This site poses a mixed chemical problem. On a STAS domain-containing protein from Vibrio, greasy and aromatic side chains lie among charged ones, beside a strand whose backbone offers hydrogen bonds. A binder has to cover the nonpolar surface without leaving polar groups buried and unpaired. Ours is a 126-residue nanobody, numbered sequentially along its chain rather than by an antibody scheme.

Target sequence: MNIKIEFAYLVDHVGVEEAETLLTWMESTPGSSVNLKHCKHVHSAVLQALMYEKPRVTVLPNDPELKQWLSAANIIGKGESSHV

Starting nanobody: EVQLLESGGGLVQAGDSLRLSCAASGRTSSTRIMGWFRQAPGKEREFVAAIILIDGPTYYADSVKGRFTISRDNAKNTVYLQMNSLKPEDTAIYYCAASSRSIIANYSPSPLYNYWGQGTQVTVSS

Predicted structure:
């Protein structure tokens, strides 16, 4: 059986309206991952969903401030954050 | 909102090529992904191909890799599906889909695609 790799892009400013959908998707998709390449900001509710589910992050965000926040929230590894 | 209009479907023979078009209209500036799904009689709707509009990455179902190509016309808010080496098992209604959401999943015919076209029939005879 071929293993299907599923992931979601979080793009631009991910608002509160996406939090429930993201959480539901992560719960229904074990082993899911997120791509943050084009993500600039996440609402606090979205951040909480990421902190709860701790999905694999396949591509780190380009934005250094977002990298810092995600590292502080233990969503990405501490050694992966940009230094200011 | 966003309206999607598919065109280019038809009856062809195995081995032929066909190009589907999907024109997006309305509030298209917030559309972040466009893609194609298909549904054969008695089967669930399945993912075919998608393109991320912000920087152009493309994704394909394994069953169509190497035969189908998704592309876009940036000036016209239009995506195309070039279907080469068509087989009878490619027979289906092909749906254009799009999302303006900031969360996009790559393989799921899911609520994450919030706009859908009416579909265009592709029939491949042997």
């Amino acid at each position: 059986m071929n293993i299907k790799i599923e992931f979601a892009y979080l793009v631009d400013h991910v608002g509160v309206e996406e939090a429930e959908t993201l959480l539901t998707w992560m719960e229904s998709t074990p082993g899911s991952s997120v791509n943050l390449k084009h993500c600039k900001h996440v609402h606090s509710a979205v951040l909480q969903a990421l902190m709860y589910e701790k999905p694999r992050v396949t591509v780190l965000p380009n934005d250094p401030e977002l990298k810092q926040w995600l590292s502080a929230a233990n969503i990405i590894g501490k050694g992966e954050s940009s230094h200011v | 909102e966003v309206q999607l209009l598919e065109s280019g479907g038809g009856l062809v023979q195995a081995g032929d090529s066909l190009r589907l078009s999907c024109a997006a209209s309305g509030r298209t500036s917030s559309t972040r992904i466009m893609g194609w799904f298909r549904q054969a009689p008695g089967k669930e709707r399945e993912f075919v191909a998608a393109i991320i509009l912000i920087d152009g990455p493309t994704y394909y179902a394994d069953s169509v890799k190497g035969r189908f190509t998704i592309s876009r016309d940036n000036a016209k808010n239009t995506v195309y599906l070039q279907m080469n080496s068509l087989k009878p098992e490619d027979t289906a209604i092909y749906y254009c889909a799009a999302s303006s959401r900031s969360i996009i999943a790559n393989y799921s015919p899911s609520p994450l695609y919030n706009y859908w076209g009416q579909g265009t029939q592709v029939t491949v005879s042997s």

All structures and outcomes here are computed, and none comes from an experiment. Each mutant is built on, and compared with, the best design so far, called the baseline.

## Mutant 1: N106E

N106E in CDR3 leaves predicted binding about the same. The binder's Asn106 rests against target Phe7, whereas glutamate only grazes that ring, and binder Tyr107 loses touch with target Lys4. These contacts seem to count for little. The starting design remains the baseline.

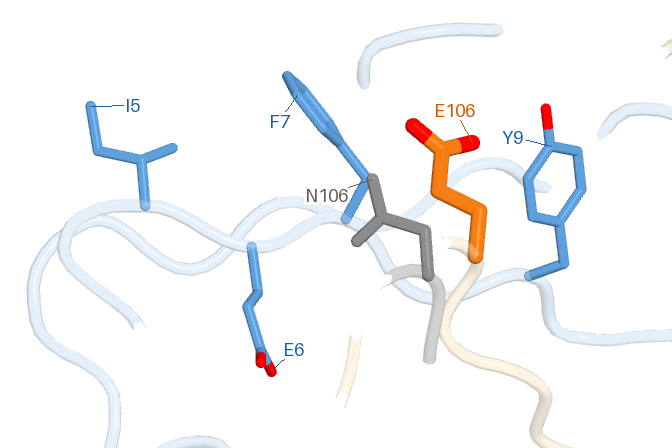
N106E beside target Ile5, Phe7 and Tyr9, with the old side chain gray, the new one orange and target residues blue. Only one of the repeated predictions is pictured each time, with dashes for its possible hydrogen bonds; some don't hold up in repeat predictions, and the text doesn't count them.

## Mutant 2: D55V

With D55V in CDR2, the ranking is essentially unchanged. Binder Asp55 forms a salt bridge with target Lys37 and a hydrogen bond with target His38. Valine keeps only the packing against His38, and the Tyr107 contact with target Lys4 again disappears. Polar pairs near solvent often gain little over hydration, which may explain the tolerance. The baseline stays.

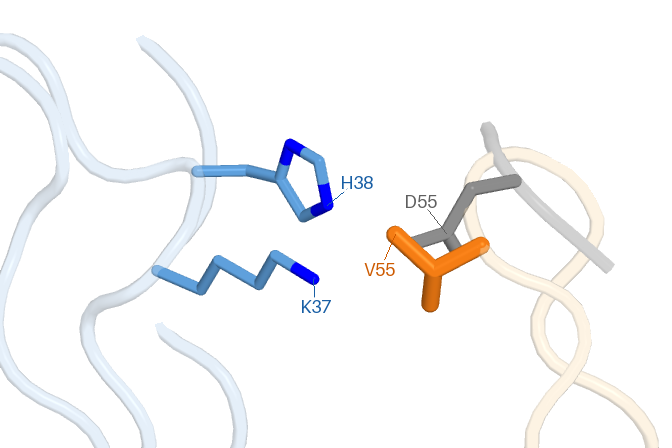
D55V with target Lys37 and His38.

## Mutant 3: I103K

I103K is predicted to weaken binding. In CDR3, Ile103 nestles among the target's Leu10, Val14, Glu18 and Leu22, but the lysine mutant cannot be placed reliably. Although Glu18 might seem a partner for lysine, the surroundings are mostly hydrocarbon, and burying a charge there is probably too costly. Isoleucine is retained.

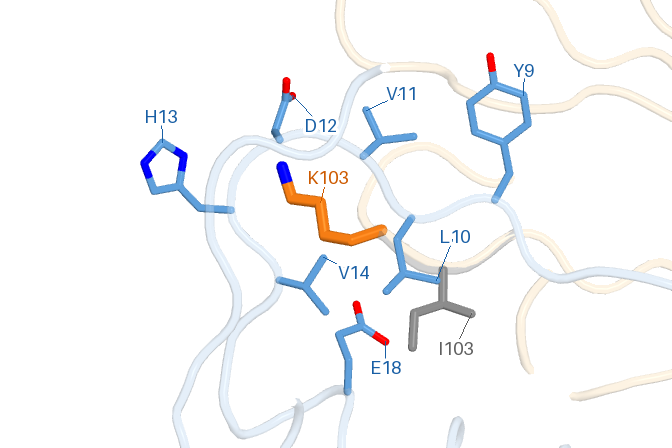
I103K with target Leu10, Val14, Glu18 and their neighbors.

## Mutant 4: Y107F/P109E

Y107F/P109E, both in CDR3, ranks better. Binder Tyr107 lies against target Lys4, while Phe107 lies against target Ile5 and Phe7, nonpolar partners that suit a ring without a hydroxyl. Neither proline nor glutamate at 109 makes a lasting target contact.

Elsewhere, binder Asp55 loses its salt bridge to target Lys37, and binder Arg101 loses its packing with target Glu18 and its hydrogen bond to Thr21. The new ring contacts plausibly explain the gain, but the two replacements are not tested separately. Both enter the baseline.

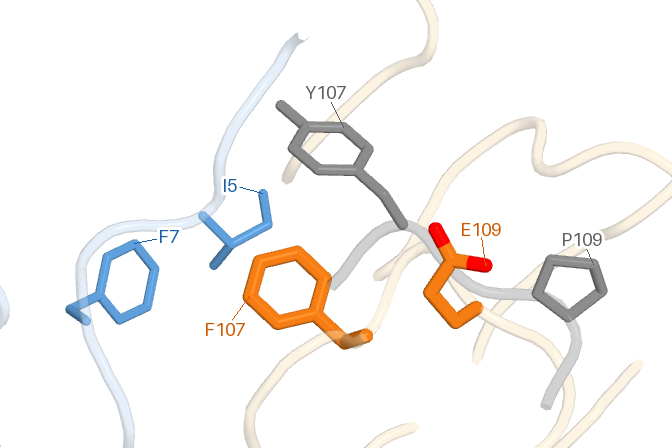
Y107F/P109E with target Ile5 and Phe7, the old binder superimposed on the new pose.

## Mutant 5: R32L/N106L

R32L/N106L comes out behind in the prediction. In CDR1, Arg32 touches target Val11 and forms a salt bridge with target Asp12, and leucine keeps only the Val11 contact. Binder Leu106 meets target Ile5 and Trp25, where asparagine merely brushes Trp25, and binder Arg101 regains its bond to target Thr21. Leaving Asp12 unpaired may outweigh these gains, though either replacement could be responsible. Neither is kept.

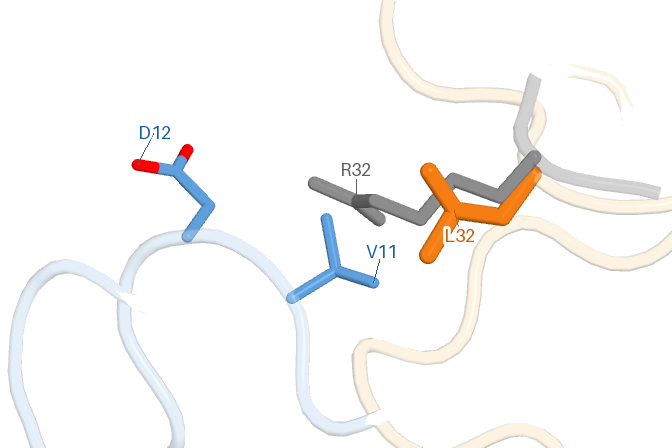
R32L with target Val11 and Asp12.

## Mutant 6: S102L

S102L is predicted to diminish binding sharply. Ser102 of CDR3 makes a backbone-to-backbone hydrogen bond with target Val11, sits against Val14 and hydrogen-bonds to Glu18. With leucine, no dependable binding pose emerges. Where two backbones approach this closely, there is probably little room for a larger side chain. Serine stays.

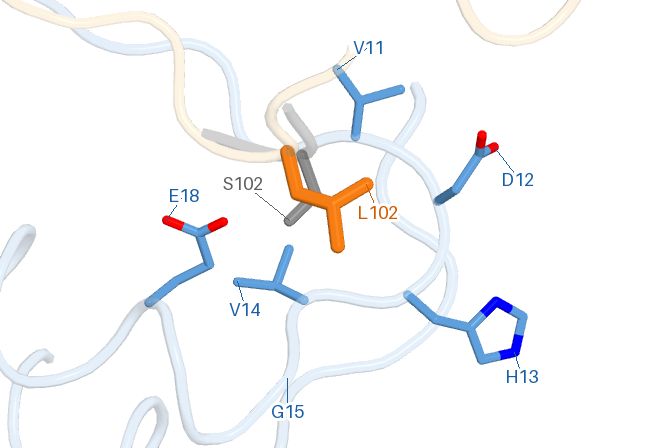
S102L with target residues Val11 through Gly15, and Glu18.

## Mutant 7: R32I/F107L

R32I/F107L is expected to hurt. Binder Ile32 preserves the contact with target Val11 but cannot pair with Asp12. Binder Leu107 still reaches target Ile5, yet loses the ring-to-ring contact with Phe7. Each replacement gives something up, so the cost cannot be assigned to one, and both are dropped.

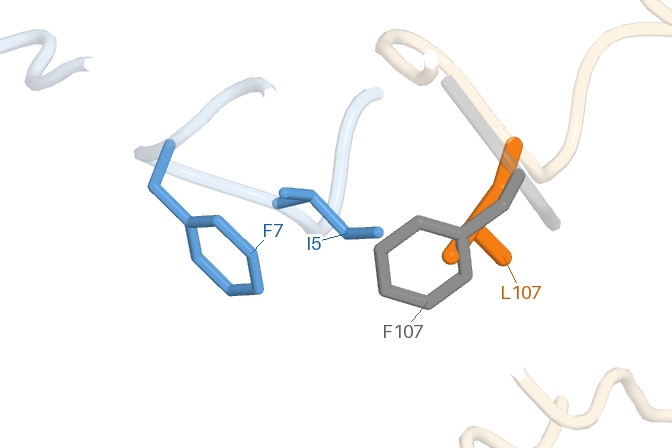
F107L with target Ile5 and Phe7.

## Mutant 8: S102A/N106T

S102A/N106T ranks worse. Binder Ala102 maintains the backbone bond to target Val11 and the contact with Val14, but the hydrogen bond to Glu18 is gone. Binder Thr106, like asparagine, only skims target Trp25. The surviving pose suggests that a small residue fits at 102. The missing hydroxyl may explain the decline, although threonine could contribute. The baseline is unchanged.

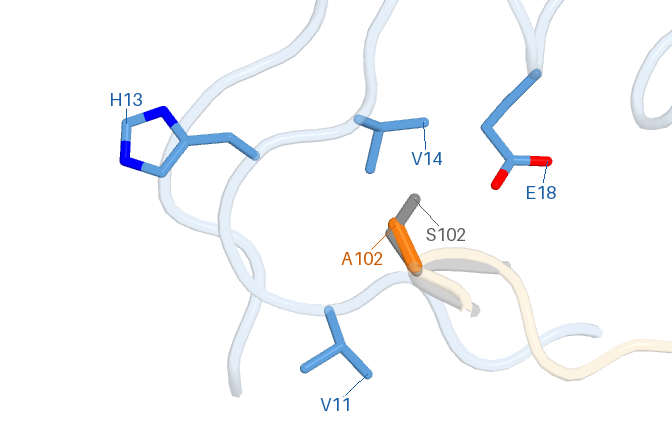
S102A with target Val11, His13, Val14 and Glu18.

## Mutant 9: S102I/N106S

The prediction puts S102I/N106S far behind. There is no trustworthy pose in which to trace binder Ser102's former bonds to target Val11 and Glu18, or Asn106's faint contact with target Trp25. Since leucine alone at 102 has a similar effect, crowding by isoleucine is the likelier cause. Both replacements are discarded.

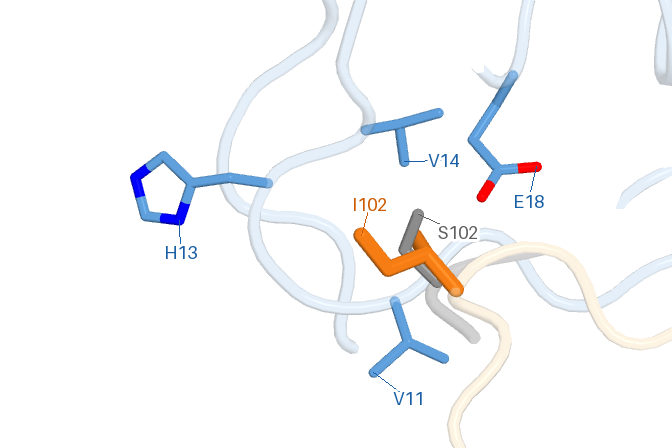
S102I with target Val11, His13, Val14 and Glu18.

## Mutant 10: R101S

R101S in CDR3 is predicted to strengthen binding. In the current baseline, binder Arg101 makes only glancing contact with target Glu18, and serine does the same. Binder Arg32 gains packing against target Asp12. The contacts do not fully explain the result, but removing a long, flexible, underused side chain may help the loop settle. Ser101 joins the baseline.

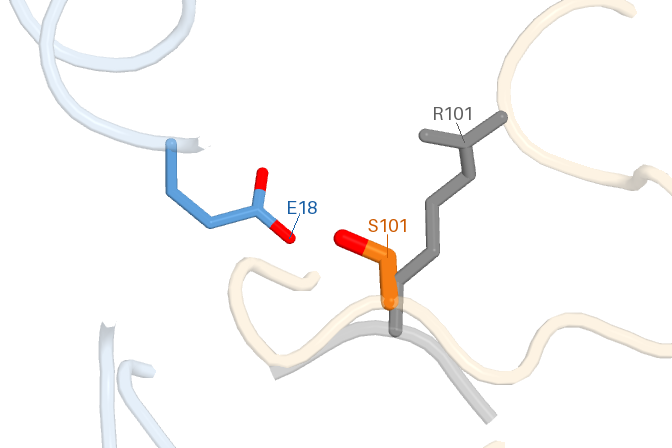
R101S with target Glu18.

## Mutant 11: R32L/S102Y

R32L/S102Y ranks far worse. The baseline ties binder Arg32 to target Val11 and Asp12, and binder Ser102 to target Val11, Val14 and Glu18, but this mutant has no well-defined pose. Leu32 is compatible with a pose in mutant 5, so suspicion falls mainly on the bulk of Tyr102. Neither is carried forward.

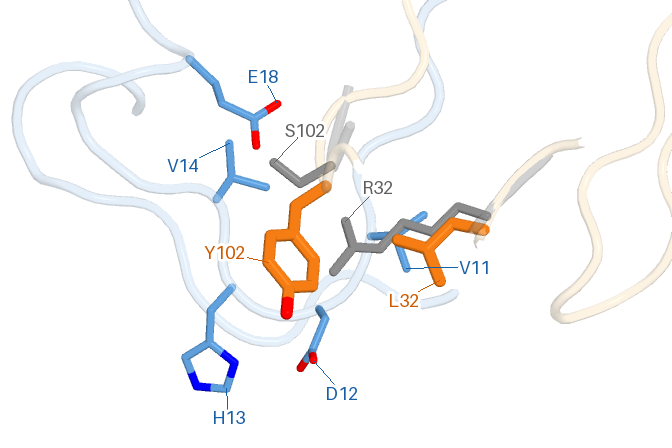
R32L/S102Y with target Val11, Asp12, His13, Val14 and Glu18.

## Mutant 12: I52N

I52N in CDR2 is expected to hurt binding. Binder Ile52 leans on the ring of target Tyr9, which asparagine hardly reaches. Binder Tyr59 also loses its contacts with target Phe7 and Tyr9, and Arg32 its packing against target Asp12. A new hydrogen bond from binder Ser101 to target Glu18 does not compensate. Isoleucine appears to provide nonpolar support for this whole region, and it stays.

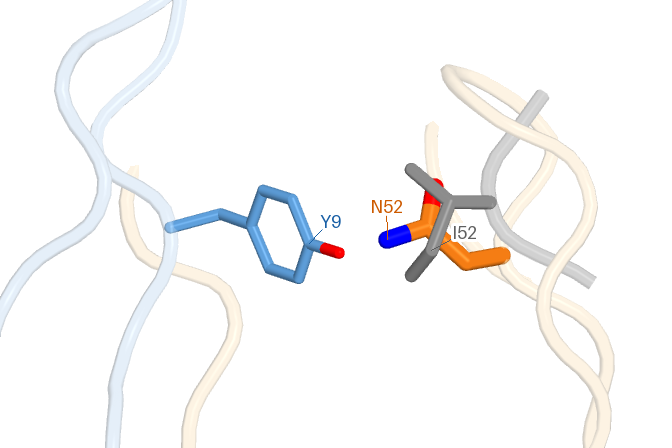
I52N with target Tyr9.

## Mutant 13: R32V/A105L

For R32V/A105L, the prediction is weaker binding. Binder Val32 touches target Val11 but abandons Asp12. In CDR3, Leu105 meets the same target residues as alanine, Ala8 and Trp25. Binder Ile103 gains contact with target Leu10, while Tyr59 loses its bond to target Tyr9 and Phe107 parts from target Phe7. The unpaired aspartate, the added bulk or both may be responsible. The baseline holds.

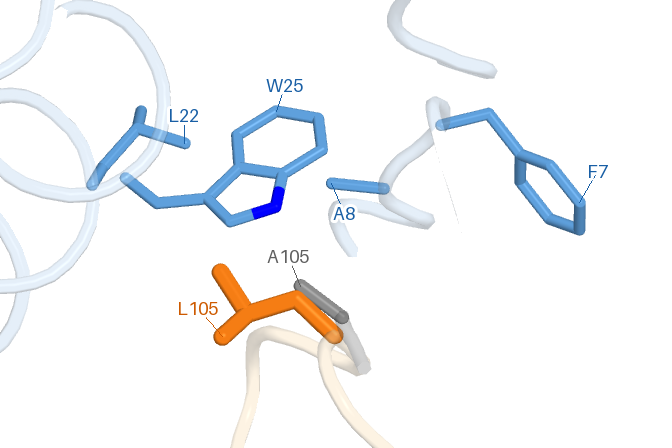
A105L with target Phe7, Ala8, Leu22 and Trp25.

## Mutant 14: D55S/Y59V

D55S/Y59V, both in CDR2, comes out behind in the prediction. Binder Asp55 touches and hydrogen-bonds to target His38, whereas serine only brushes target Tyr9. Binder Tyr59 covers target Phe7 and hydrogen-bonds to Tyr9, whereas the shorter valine just grazes target Ile5.

Binder Ser102 gains contacts with target Val11 and Glu18, but not enough to compensate. The earlier tolerance of D55V points toward the loss of tyrosine as the main cost, without isolating it. Neither replacement is adopted.

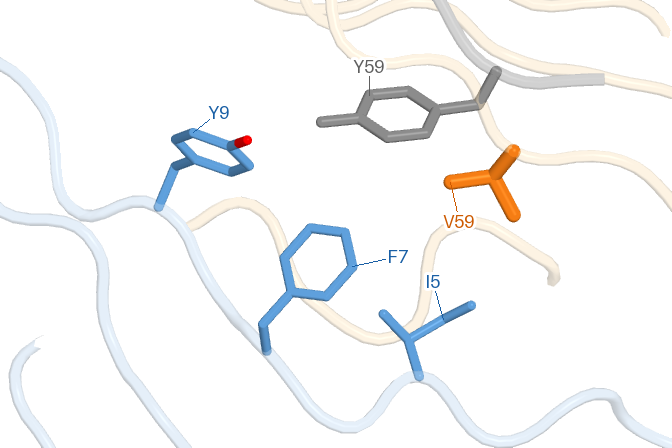
Y59V with target Ile5, Phe7 and Tyr9.

## Mutant 15: N106F

N106F ranks worse. Binder Asn106 lightly touches target Ile5 and Trp25, and phenylalanine settles against Trp25. Meanwhile, the hydrogen bond to target Tyr9 passes from binder Tyr59 to Asp55. The contacts offer no clear explanation, but they show that an added aromatic contact need not improve a design. Asparagine remains.

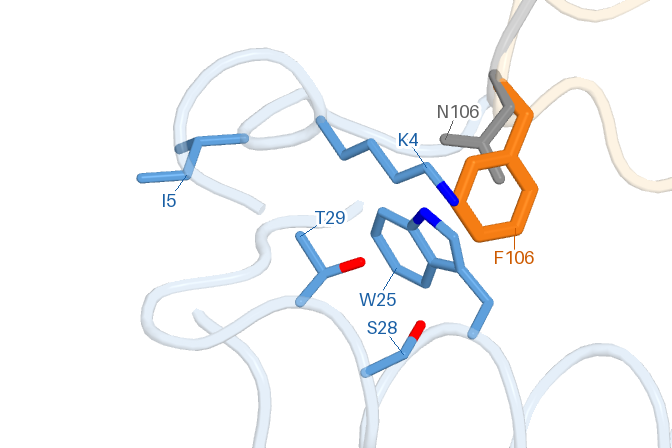
N106F with target Ile5, Trp25 and nearby residues.

## Mutant 16: R32K/I54V

R32K/I54V makes little difference to predicted binding. Binder Lys32 reproduces arginine's packing with target Val11 and Asp12, along with the salt bridge. In CDR2, Val54 touches target His38 just as isoleucine does. Binder Ser101 adds a hydrogen bond to target Glu18, and Ser102 bonds to the backbone of target Val11 and His13, with no evident benefit. Conserved chemistry plausibly explains the tie, and the baseline is kept.

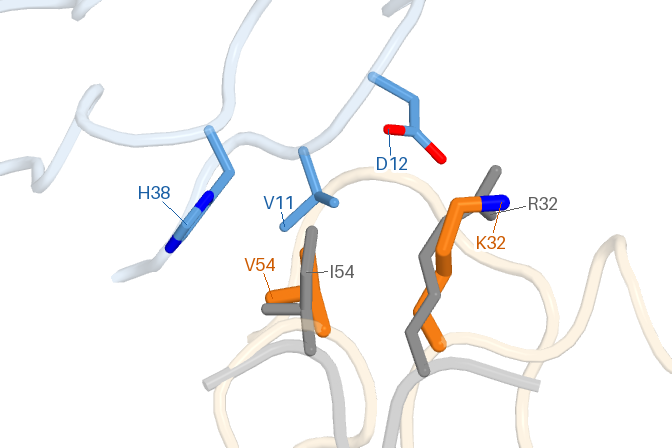
R32K/I54V with target Val11, Asp12 and His38.

## Mutant 17: R32Y/I54V

R32Y/I54V is predicted to boost binding. Binder Tyr32 lies against target Val11 and Asp12, with a hydrogen bond to Asp12 in place of the salt bridge. Binder Val54 touches target Val11 as well as His38, and the backbone of binder Ser102 gains a bond to target Glu18.

Because mutant 16 also carries Val54, the comparison favors tyrosine over lysine at 32. Its ring probably covers nonpolar surface while its hydroxyl satisfies the aspartate, so a positive charge appears unnecessary. Both replacements enter the baseline.

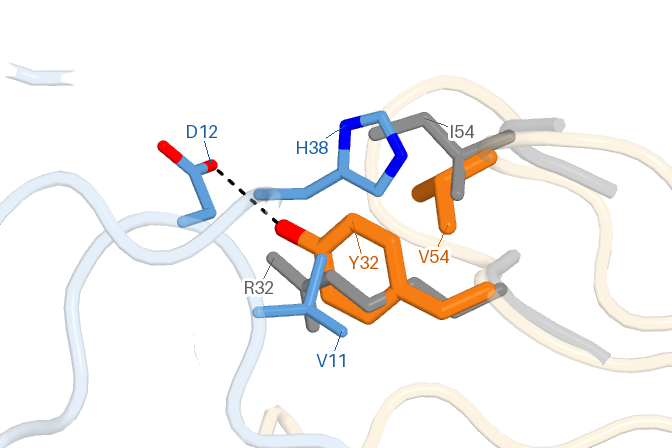
R32Y/I54V with target Val11, Asp12 and His38.

## Mutant 18: S108N

S108N in CDR3 is expected to help. Binder Ser108 makes only slight contact with target Ile3 and Ile5. Asparagine hydrogen-bonds to the backbone of Ile3 and rests against Ile5. Its longer, amide-tipped side chain seems to span a gap that serine cannot, and it is kept.

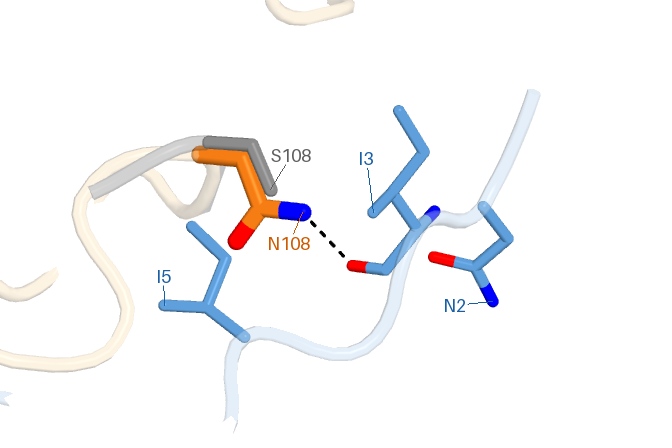
S108N with target Asn2, Ile3 and Ile5.

## What the target wants

Mutant 18 is the best design overall. It carries R32Y/I54V/R101S/Y107F/S108N/P109E, ranks far better than the start and has a confidently predicted interface.

Final nanobody: EVQLLESGGGLVQAGDSLRLSCAASGRTSSTYIMGWFRQAPGKEREFVAAIILVDGPTYYADSVKGRFTISRDNAKNTVYLQMNSLKPEDTAIYYCAASSSSIIANFNESPLYNYWGQGTQVTVSS

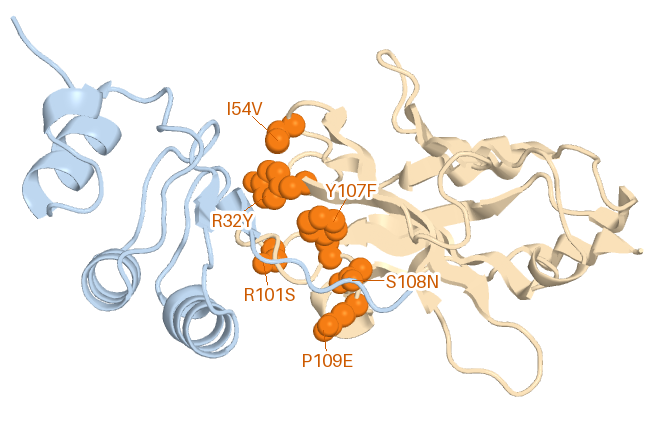
The final complex, with the target pale blue, the binder pale orange and side chains that differ from the start as orange spheres.

The predictions favor a CDR3 that lies close along the target's backbone, with binder Ser102 and Ile104 making main-chain hydrogen bonds to target Val11 and Tyr9. Position 102 should be small, preferably serine, and 103 should be hydrophobic to suit target Leu10, Val14 and Leu22. Serine is preferred to arginine at 101.

Around this core, the predictions favor nonpolar cover for the target's rings: binder Ile52 against Tyr9, Tyr59 against Phe7, and Phe107 against Ile5 and Phe7. Position 32 does best with a side chain that both covers target Val11 and bonds to Asp12, tyrosine being the best tried. Asparagine at binder position 108 extends the interface to the backbone of target Ile3.

The clearest things to avoid are bulk at binder position 102, lysine at 103, asparagine at 52 and phenylalanine at 106. Purely aliphatic residues at 32 also accompany worse predictions, though always alongside another replacement. The starting salt bridge to target Lys37 appears dispensable, so the predictions favor close fit and well-placed hydrogen bonds over collecting charge pairs.